Substitutions in a nanobody against a Bacillota DUF503 domain-containing protein

The starting design is a 124-residue nanobody whose CDR1 and CDR3 loops rest on a DUF503 domain-containing protein from Bacillota, at a site where a helix lies beside a strand. Every structure here is a model, and each effect on binding comes from calculation rather than experiment. Residues are numbered sequentially along each chain, not by an antibody scheme.

Target: MYVGCLIVDFHIPATASLKDKRSIVKSNIQRAQQRFNASIVELADHDLWRRATIGAAACGAEPGQIEGQLRALLSFLEADPRWEALRVDFTWR

Starting nanobody: QVQLQQSGGGLVQAGGSLRLSCAASGRTSSFYSTGWFRQAPGKEREFVGGISGADGSTTYADSVRGRFTISRDDAKATVYLQMNSLKPEDTAVYYCATRVVSRGLSDESKYRIWGQGTQVTVSS

In CDR1, Phe31 sits among the target's Leu6, Leu70, Arg71, Leu74, Val88 and Phe90, while Tyr32 hydrogen-bonds to the backbone of target Val88. CDR3 adds nonpolar contact through Val100 and Val101, and salt bridges from Arg99 to target Glu78 and from Lys110 and Arg112 to target Glu84. Each mutant is compared with the template, meaning the best design so far.

The first mutant has serine in place of Phe31, the ring in that largely hydrophobic patch, and arginine in place of Lys110, a partner of target Glu84. The pair is predicted to be damaging, and no reliable pose emerges. Arginine keeps the charge, so the likelier cause is that serine cannot cover the patch.

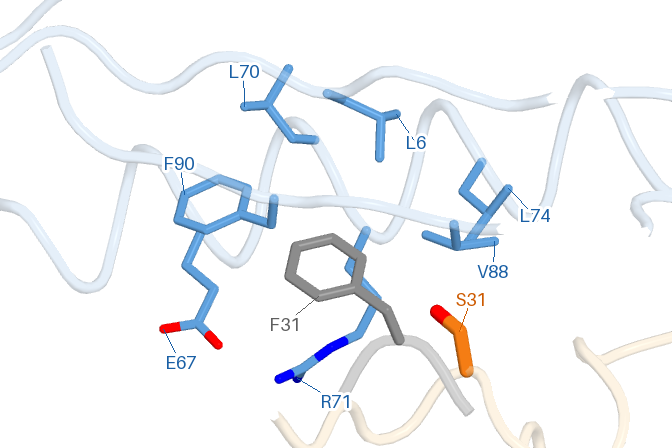
Serine in place of Phe31 near target Leu6, Leu74, Val88 and Phe90, with the old side chain gray, the new one orange and target residues blue. Dashes in these pictures mark polar contacts in a single prediction; the text goes by what most predictions agree on, which may be fewer bonds.

Next, tyrosine goes in place of Ala54, which grazes target Arg71 and Ser75, and leucine in place of Val100, which lies against target Leu74, Ala85, Arg87 and Val88. The predicted effect is damaging. With the placement uncertain, either larger side chain could be the poor fit.

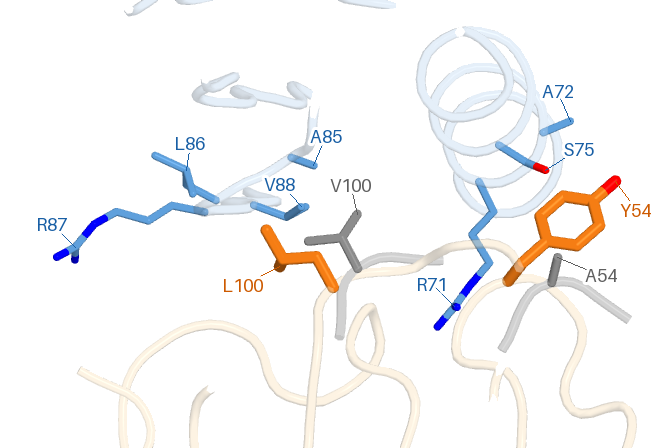
Leucine in place of Val100 and tyrosine in place of Ala54, with target Arg71, Ser75, Ala85 and Val88.

Ser30 only brushes target Glu67 and Arg71, and Ser102 does the same to target Glu78. Tryptophan in place of Ser30 with asparagine in place of Ser102 is predicted to be damaging. The model finds no dependable pose, perhaps because the rigid indole is awkward beside the helix.

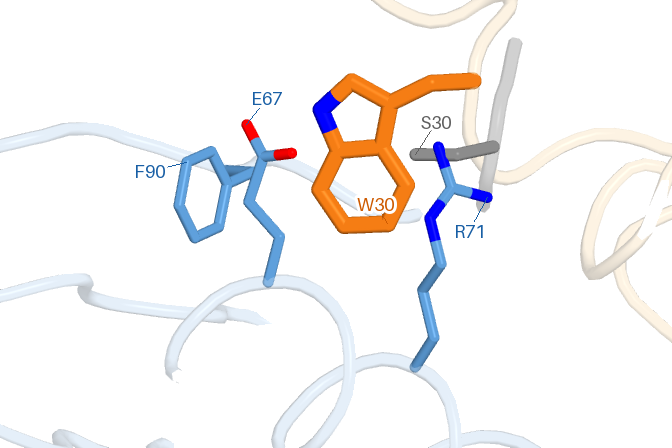
Tryptophan in place of Ser30, with target Glu67, Arg71 and Phe90.

Proline in place of the lightly engaged Ser30 comes with leucine in place of Lys110, which pairs with target Glu84. This too is predicted to be damaging, with no clear docking. Leucine cannot form the salt bridge, and proline may restrict CDR1.

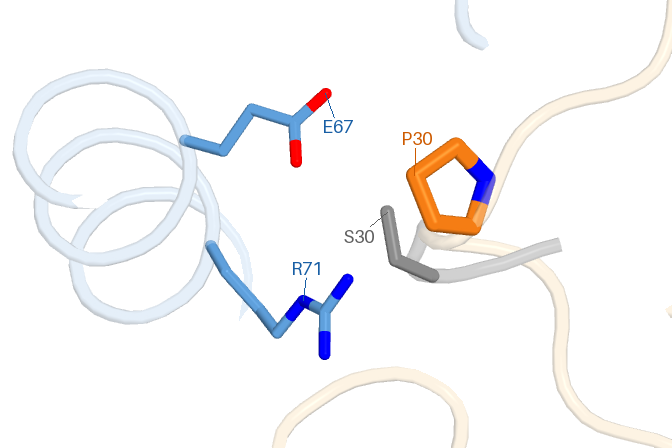
Proline in place of Ser30, with target Glu67 and Arg71.

Another mutant takes alanine in place of Ser30 and leucine in place of Ala54, both at the fringe of contact with target Arg71. The combination is predicted to be advantageous and becomes the template. Ala30 remains marginal, but Leu54 lies against target Arg71, Ala72 and Ser75 and makes a backbone hydrogen bond to Arg71. Covering more of the helix with a nonpolar side chain probably explains the gain.

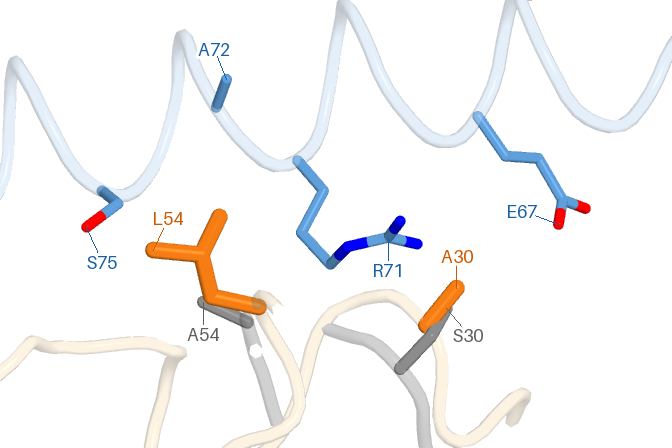
Leucine in place of Ala54 and alanine in place of Ser30, with target Glu67, Arg71, Ala72 and Ser75.

On this template, leucine goes in place of Phe31, in the hydrophobic patch, and tryptophan in place of Tyr32, which bonds to target Val88. The result is predicted to be severely damaging, and the pose becomes unreliable. Leucine may underfill the patch, while tryptophan may crowd the strand.

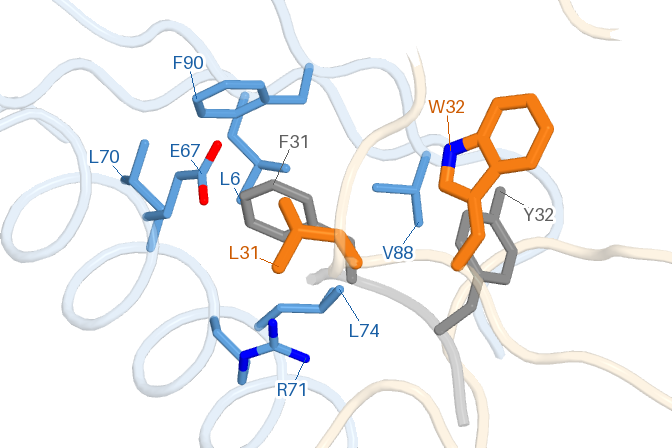
Leucine in place of Phe31 and tryptophan in place of Tyr32, with target Leu6, Leu74, Val88 and Phe90.

Leucine in place of Phe31 is then paired with arginine in place of Asp107, which has no lasting contact with the target. Again the prediction is highly damaging, without a credible pose. Since Asp107 contributes little directly, suspicion falls on the lost ring, although the charge reversal could disturb CDR3.

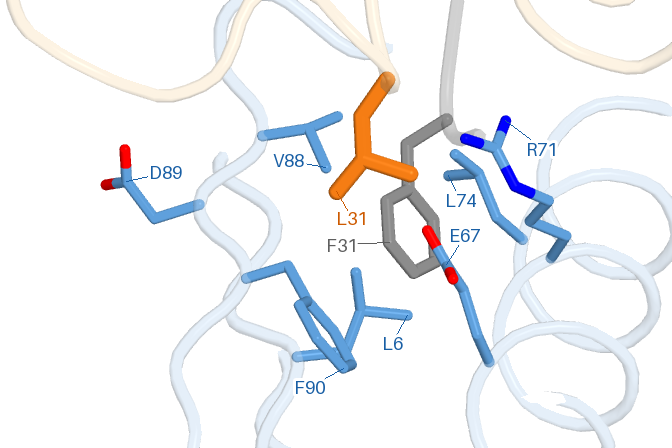
Leucine in place of Phe31, with target Leu6, Leu74, Val88 and Phe90.

Glutamine in place of Phe31 and glutamine in place of Val101 alter two residues that both touch target Leu74. Together they are predicted to be very damaging. The placement is unresolved, but a polar amide seems a poor match for the nonpolar surroundings of position 31.

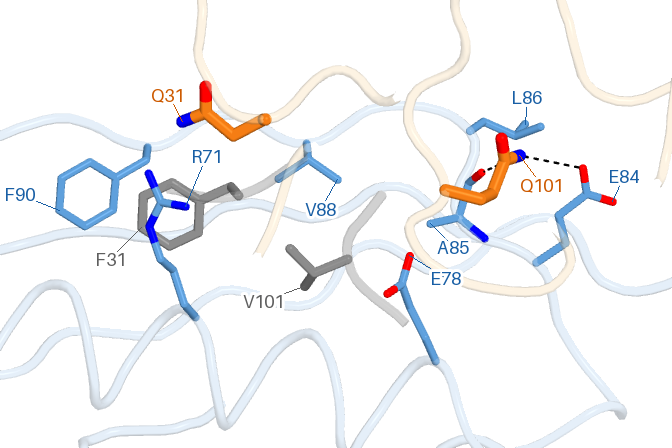
Glutamine in place of both Phe31 and Val101, with target Glu84, Ala85, Val88 and Phe90.

Tyr32 bonds to the backbone of target Val88, and the backbone of Gly53 bonds to target Arg71. Glutamine in place of Tyr32 with tryptophan in place of Gly53 is predicted to be severely damaging, leaving no trustworthy pose. Glycine's close approach to the helix may leave no room for a side chain.

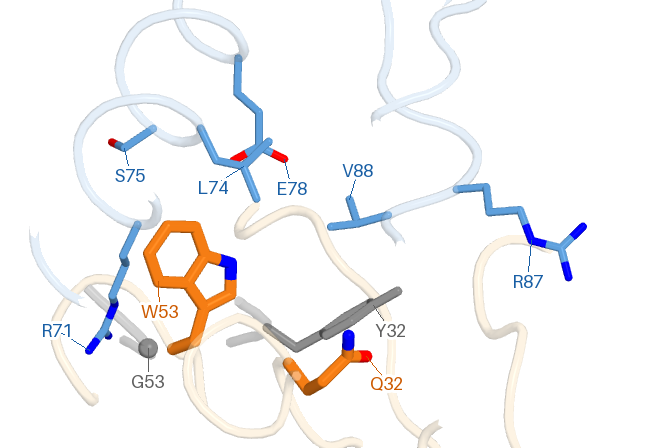
Tryptophan in place of Gly53 and glutamine in place of Tyr32, with target Arg71, Leu74 and Val88.

Leucine in place of Phe31, in the patch, is also tried with proline in place of Leu54, which lies along the target helix. The predicted outcome is strongly damaging, and the nanobody has no settled position. Besides the missing ring, proline's shorter reach and lack of a backbone NH could matter.

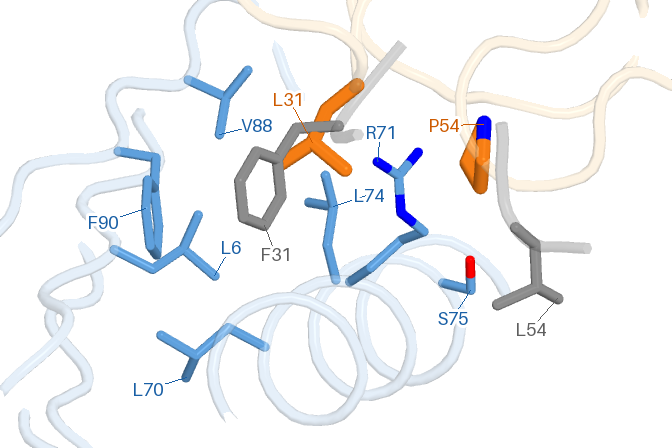
Leucine in place of Phe31 and proline in place of Leu54, with target Arg71, Leu74, Ser75 and Phe90.

In CDR3, leucine goes in place of Val100, now against target Leu74, Ala85 and Val88, and in place of Ser102, which skims target Ser75 and Glu78. This is predicted to be highly damaging, with docking left in doubt. Position 100 may be tight for space, and leucine offers the glutamate no polar partner.

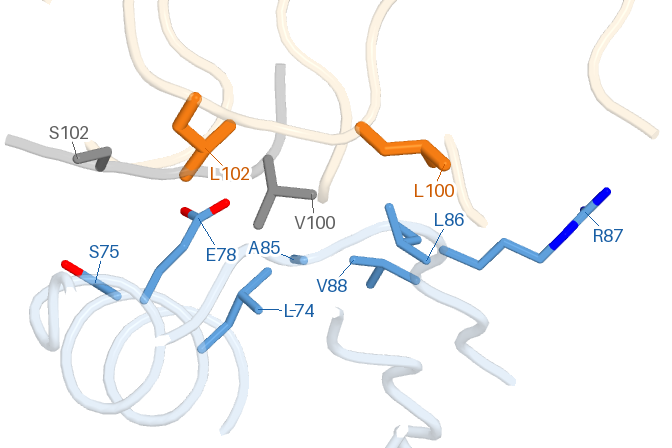
Leucine in place of both Val100 and Ser102, with target Leu74, Glu78, Ala85 and Val88.

Isoleucine in place of Val100, on the target strand, accompanies tyrosine in place of Arg112, which pairs with target Glu84 and touches Leu86. The prediction is severely damaging. No firm pose is available to show whether the extra carbon or the lost charge matters more.

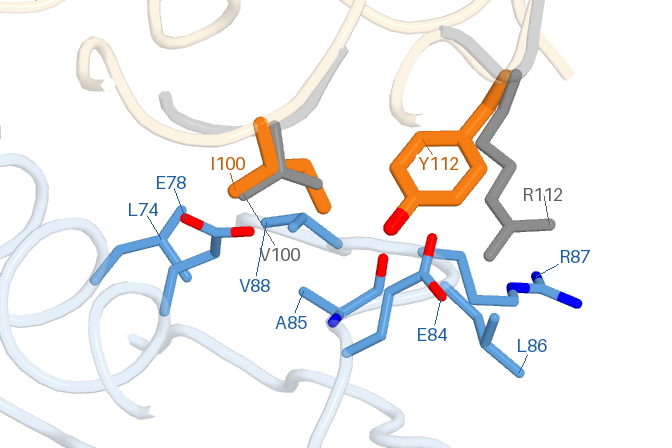
Isoleucine in place of Val100 and tyrosine in place of Arg112, laid onto the earlier pose, with target Glu84, Leu86 and Val88.

Lysine in place of Tyr32 and glutamate in place of Gly53 change the residues that hydrogen-bond to target Val88 and Arg71, respectively. The pair is predicted to be very damaging and gives no convincing complex. Glutamate might be expected to suit the arginine, but space at position 53 may count for more than charge.

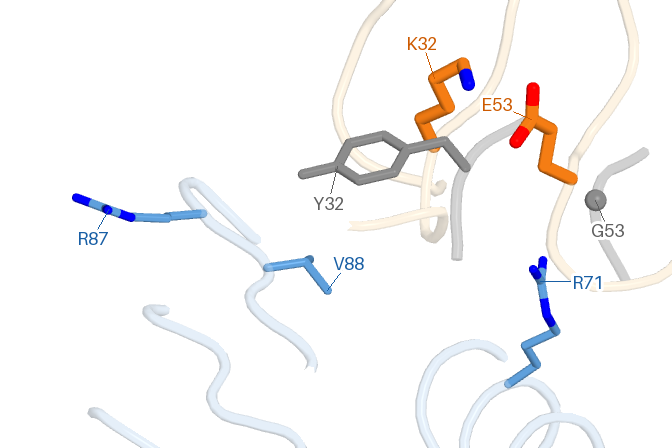
Lysine in place of Tyr32 and glutamate in place of Gly53, with target Arg71, Arg87 and Val88.

Serine in place of Arg27, which has no steady partner, comes with arginine in place of Ala30, just within reach of target Glu67 and Arg71. This mutant is predicted to be advantageous and takes over as the template. Ser27 stays free of stable contacts, and Arg30 sits near the like charge of target Arg71, so the contacts do not explain the gain.

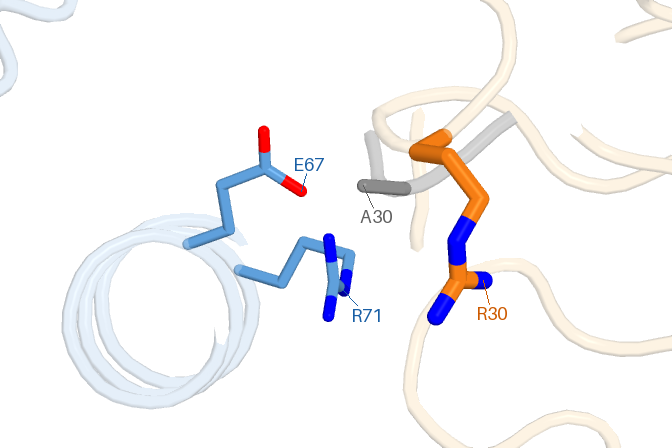
Arginine in place of Ala30, with target Glu67 and Arg71.

Target Glu78 now has a salt bridge from Arg99 and a hydrogen bond from Ser102. Isoleucine in place of Arg99 with tyrosine in place of Ser102 is predicted to be severely damaging. The pose is uncertain, plausibly because both of the glutamate's partners change at once.

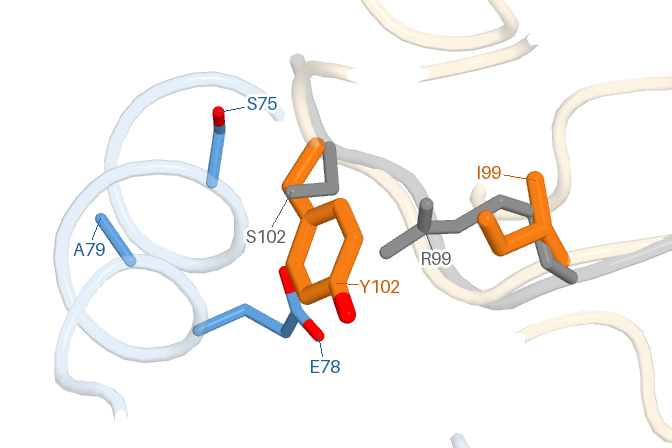
Tyrosine in place of Ser102 and isoleucine in place of Arg99, laid onto the earlier pose, with target Ser75, Glu78 and Ala79.

Serine goes in place of Arg30, near target Arg71, and leucine in place of Phe31, in the patch. The predicted effect is strongly damaging, with no reliable placement. Earlier templates dock with serine at 30, which points again to the missing phenylalanine.

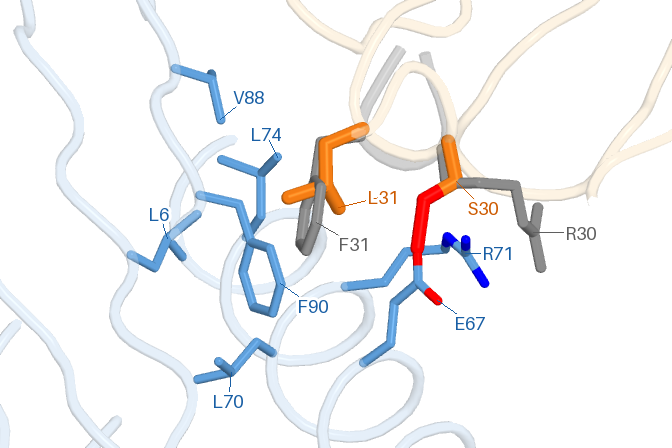
Leucine in place of Phe31 and serine in place of Arg30, with target Glu67, Arg71, Leu74 and Phe90.

Phenylalanine in place of Leu54, which rests on target Arg71 and Ser75, is combined with leucine in place of Ser102, bonded to target Glu78. The mutant is predicted to be highly damaging. Phe54 still covers target Arg71, Ala72 and Ser75, but Leu102 merely grazes Ser75, so the lost hydrogen bond is the likelier cause.

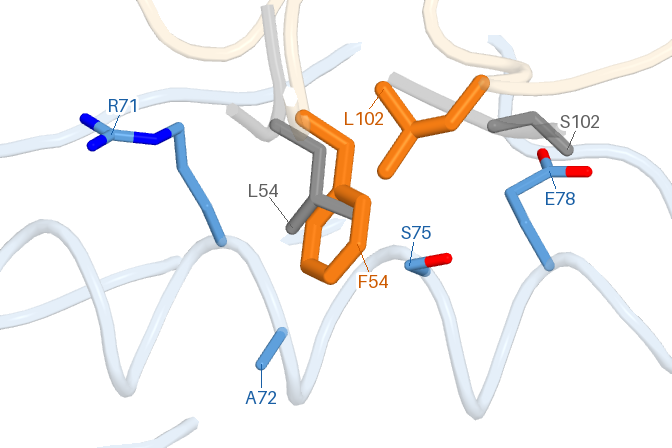
Phenylalanine in place of Leu54 and leucine in place of Ser102, with target Arg71, Ala72, Ser75 and Glu78.

Arginine in place of both Tyr32 and Ser102 changes the hydrogen-bond partners of target Val88 and Glu78. This is predicted to be very damaging, and docking is ambiguous. Arg32 could be repelled by target Arg87, and Arg102 may be too long for serine's spot.

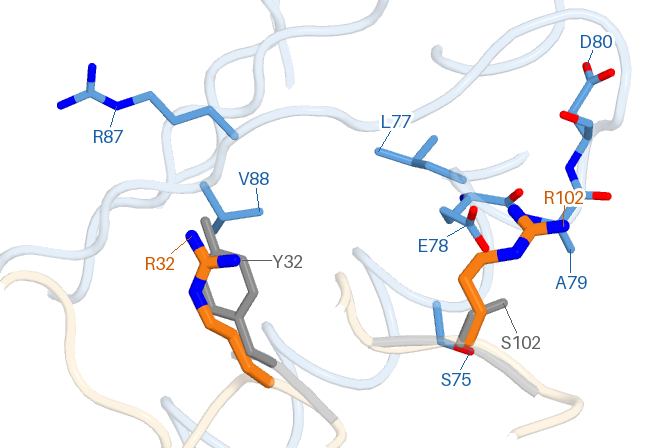
Arginine in place of both Ser102 and Tyr32, laid onto the earlier pose, with target Glu78, Arg87 and Val88.

Leucine in place of Tyr32, bonded to target Val88, is paired with glutamine in place of Val101, which has been resting on target Leu74. The combination is predicted to be strongly advantageous and becomes the template. Leu32 hardly reaches Val88, while Gln101 lies against target Glu84 and hydrogen-bonds to the backbone of Ala85.

Other contacts shift too. Thr28 gains a hydrogen bond to the backbone of target Phe90, and the backbone of Arg30 bonds to target Arg71. Leu54 picks up target Leu74 as Phe31 and Val100 release it, and Arg99 loses its salt bridge. The nanobody seems to reseat with a better hold on the strand, though neither substitution can be credited alone. Glutamine's showing here also suggests that losing Phe31 was the trouble in the earlier double-glutamine mutant.

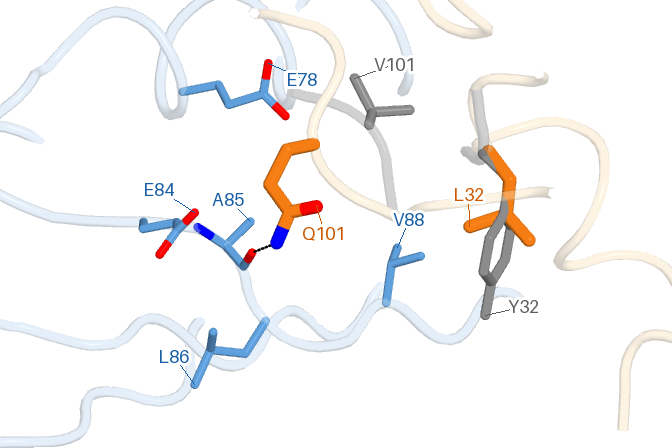
Glutamine in place of Val101 and leucine in place of Tyr32, with the old binder laid onto the new pose and target Glu84, Ala85 and Val88 drawn.

That mutant is the best overall, with a confidently modelled interface and predicted binding far better than the start. It carries Ser27, Arg30, Leu32, Leu54 and Gln101.

Final nanobody: QVQLQQSGGGLVQAGGSLRLSCAASGSTSRFLSTGWFRQAPGKEREFVGGISGLDGSTTYADSVRGRFTISRDDAKATVYLQMNSLKPEDTAVYYCATRVQSRGLSDESKYRIWGQGTQVTVSS

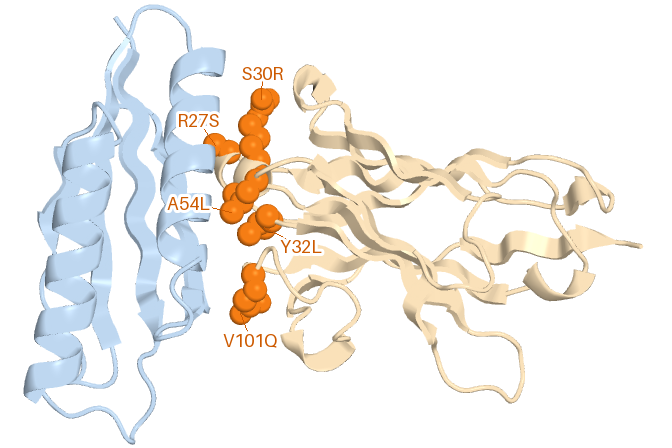
The final complex, with the target pale blue, the binder pale orange and side chains that differ from the start as orange spheres.

For this target, the predictions favor phenylalanine at binder position 31, against target Leu6, Leu70, Val88 and Phe90, with compact Val100 on the strand and Gly53 and Leu54 along the helix. Around that core they favor polar groups that meet the target's backbone: Ser27 and Thr28 at Phe90, and Gln101, introduced together with Leu32, at Ala85. In the final model the target's Glu67, Glu78 and Glu84 are matched by the binder's Arg30, Ser102 and Lys110, and target Arg71 by framework Asp74.

The predictions argue against replacing Phe31, giving Gly53 a side chain, or enlarging Val100 or Ser102, although each was tested only alongside another substitution. The original contacts of Tyr32 and Arg99, by contrast, appear dispensable once the neighboring residues find other partners.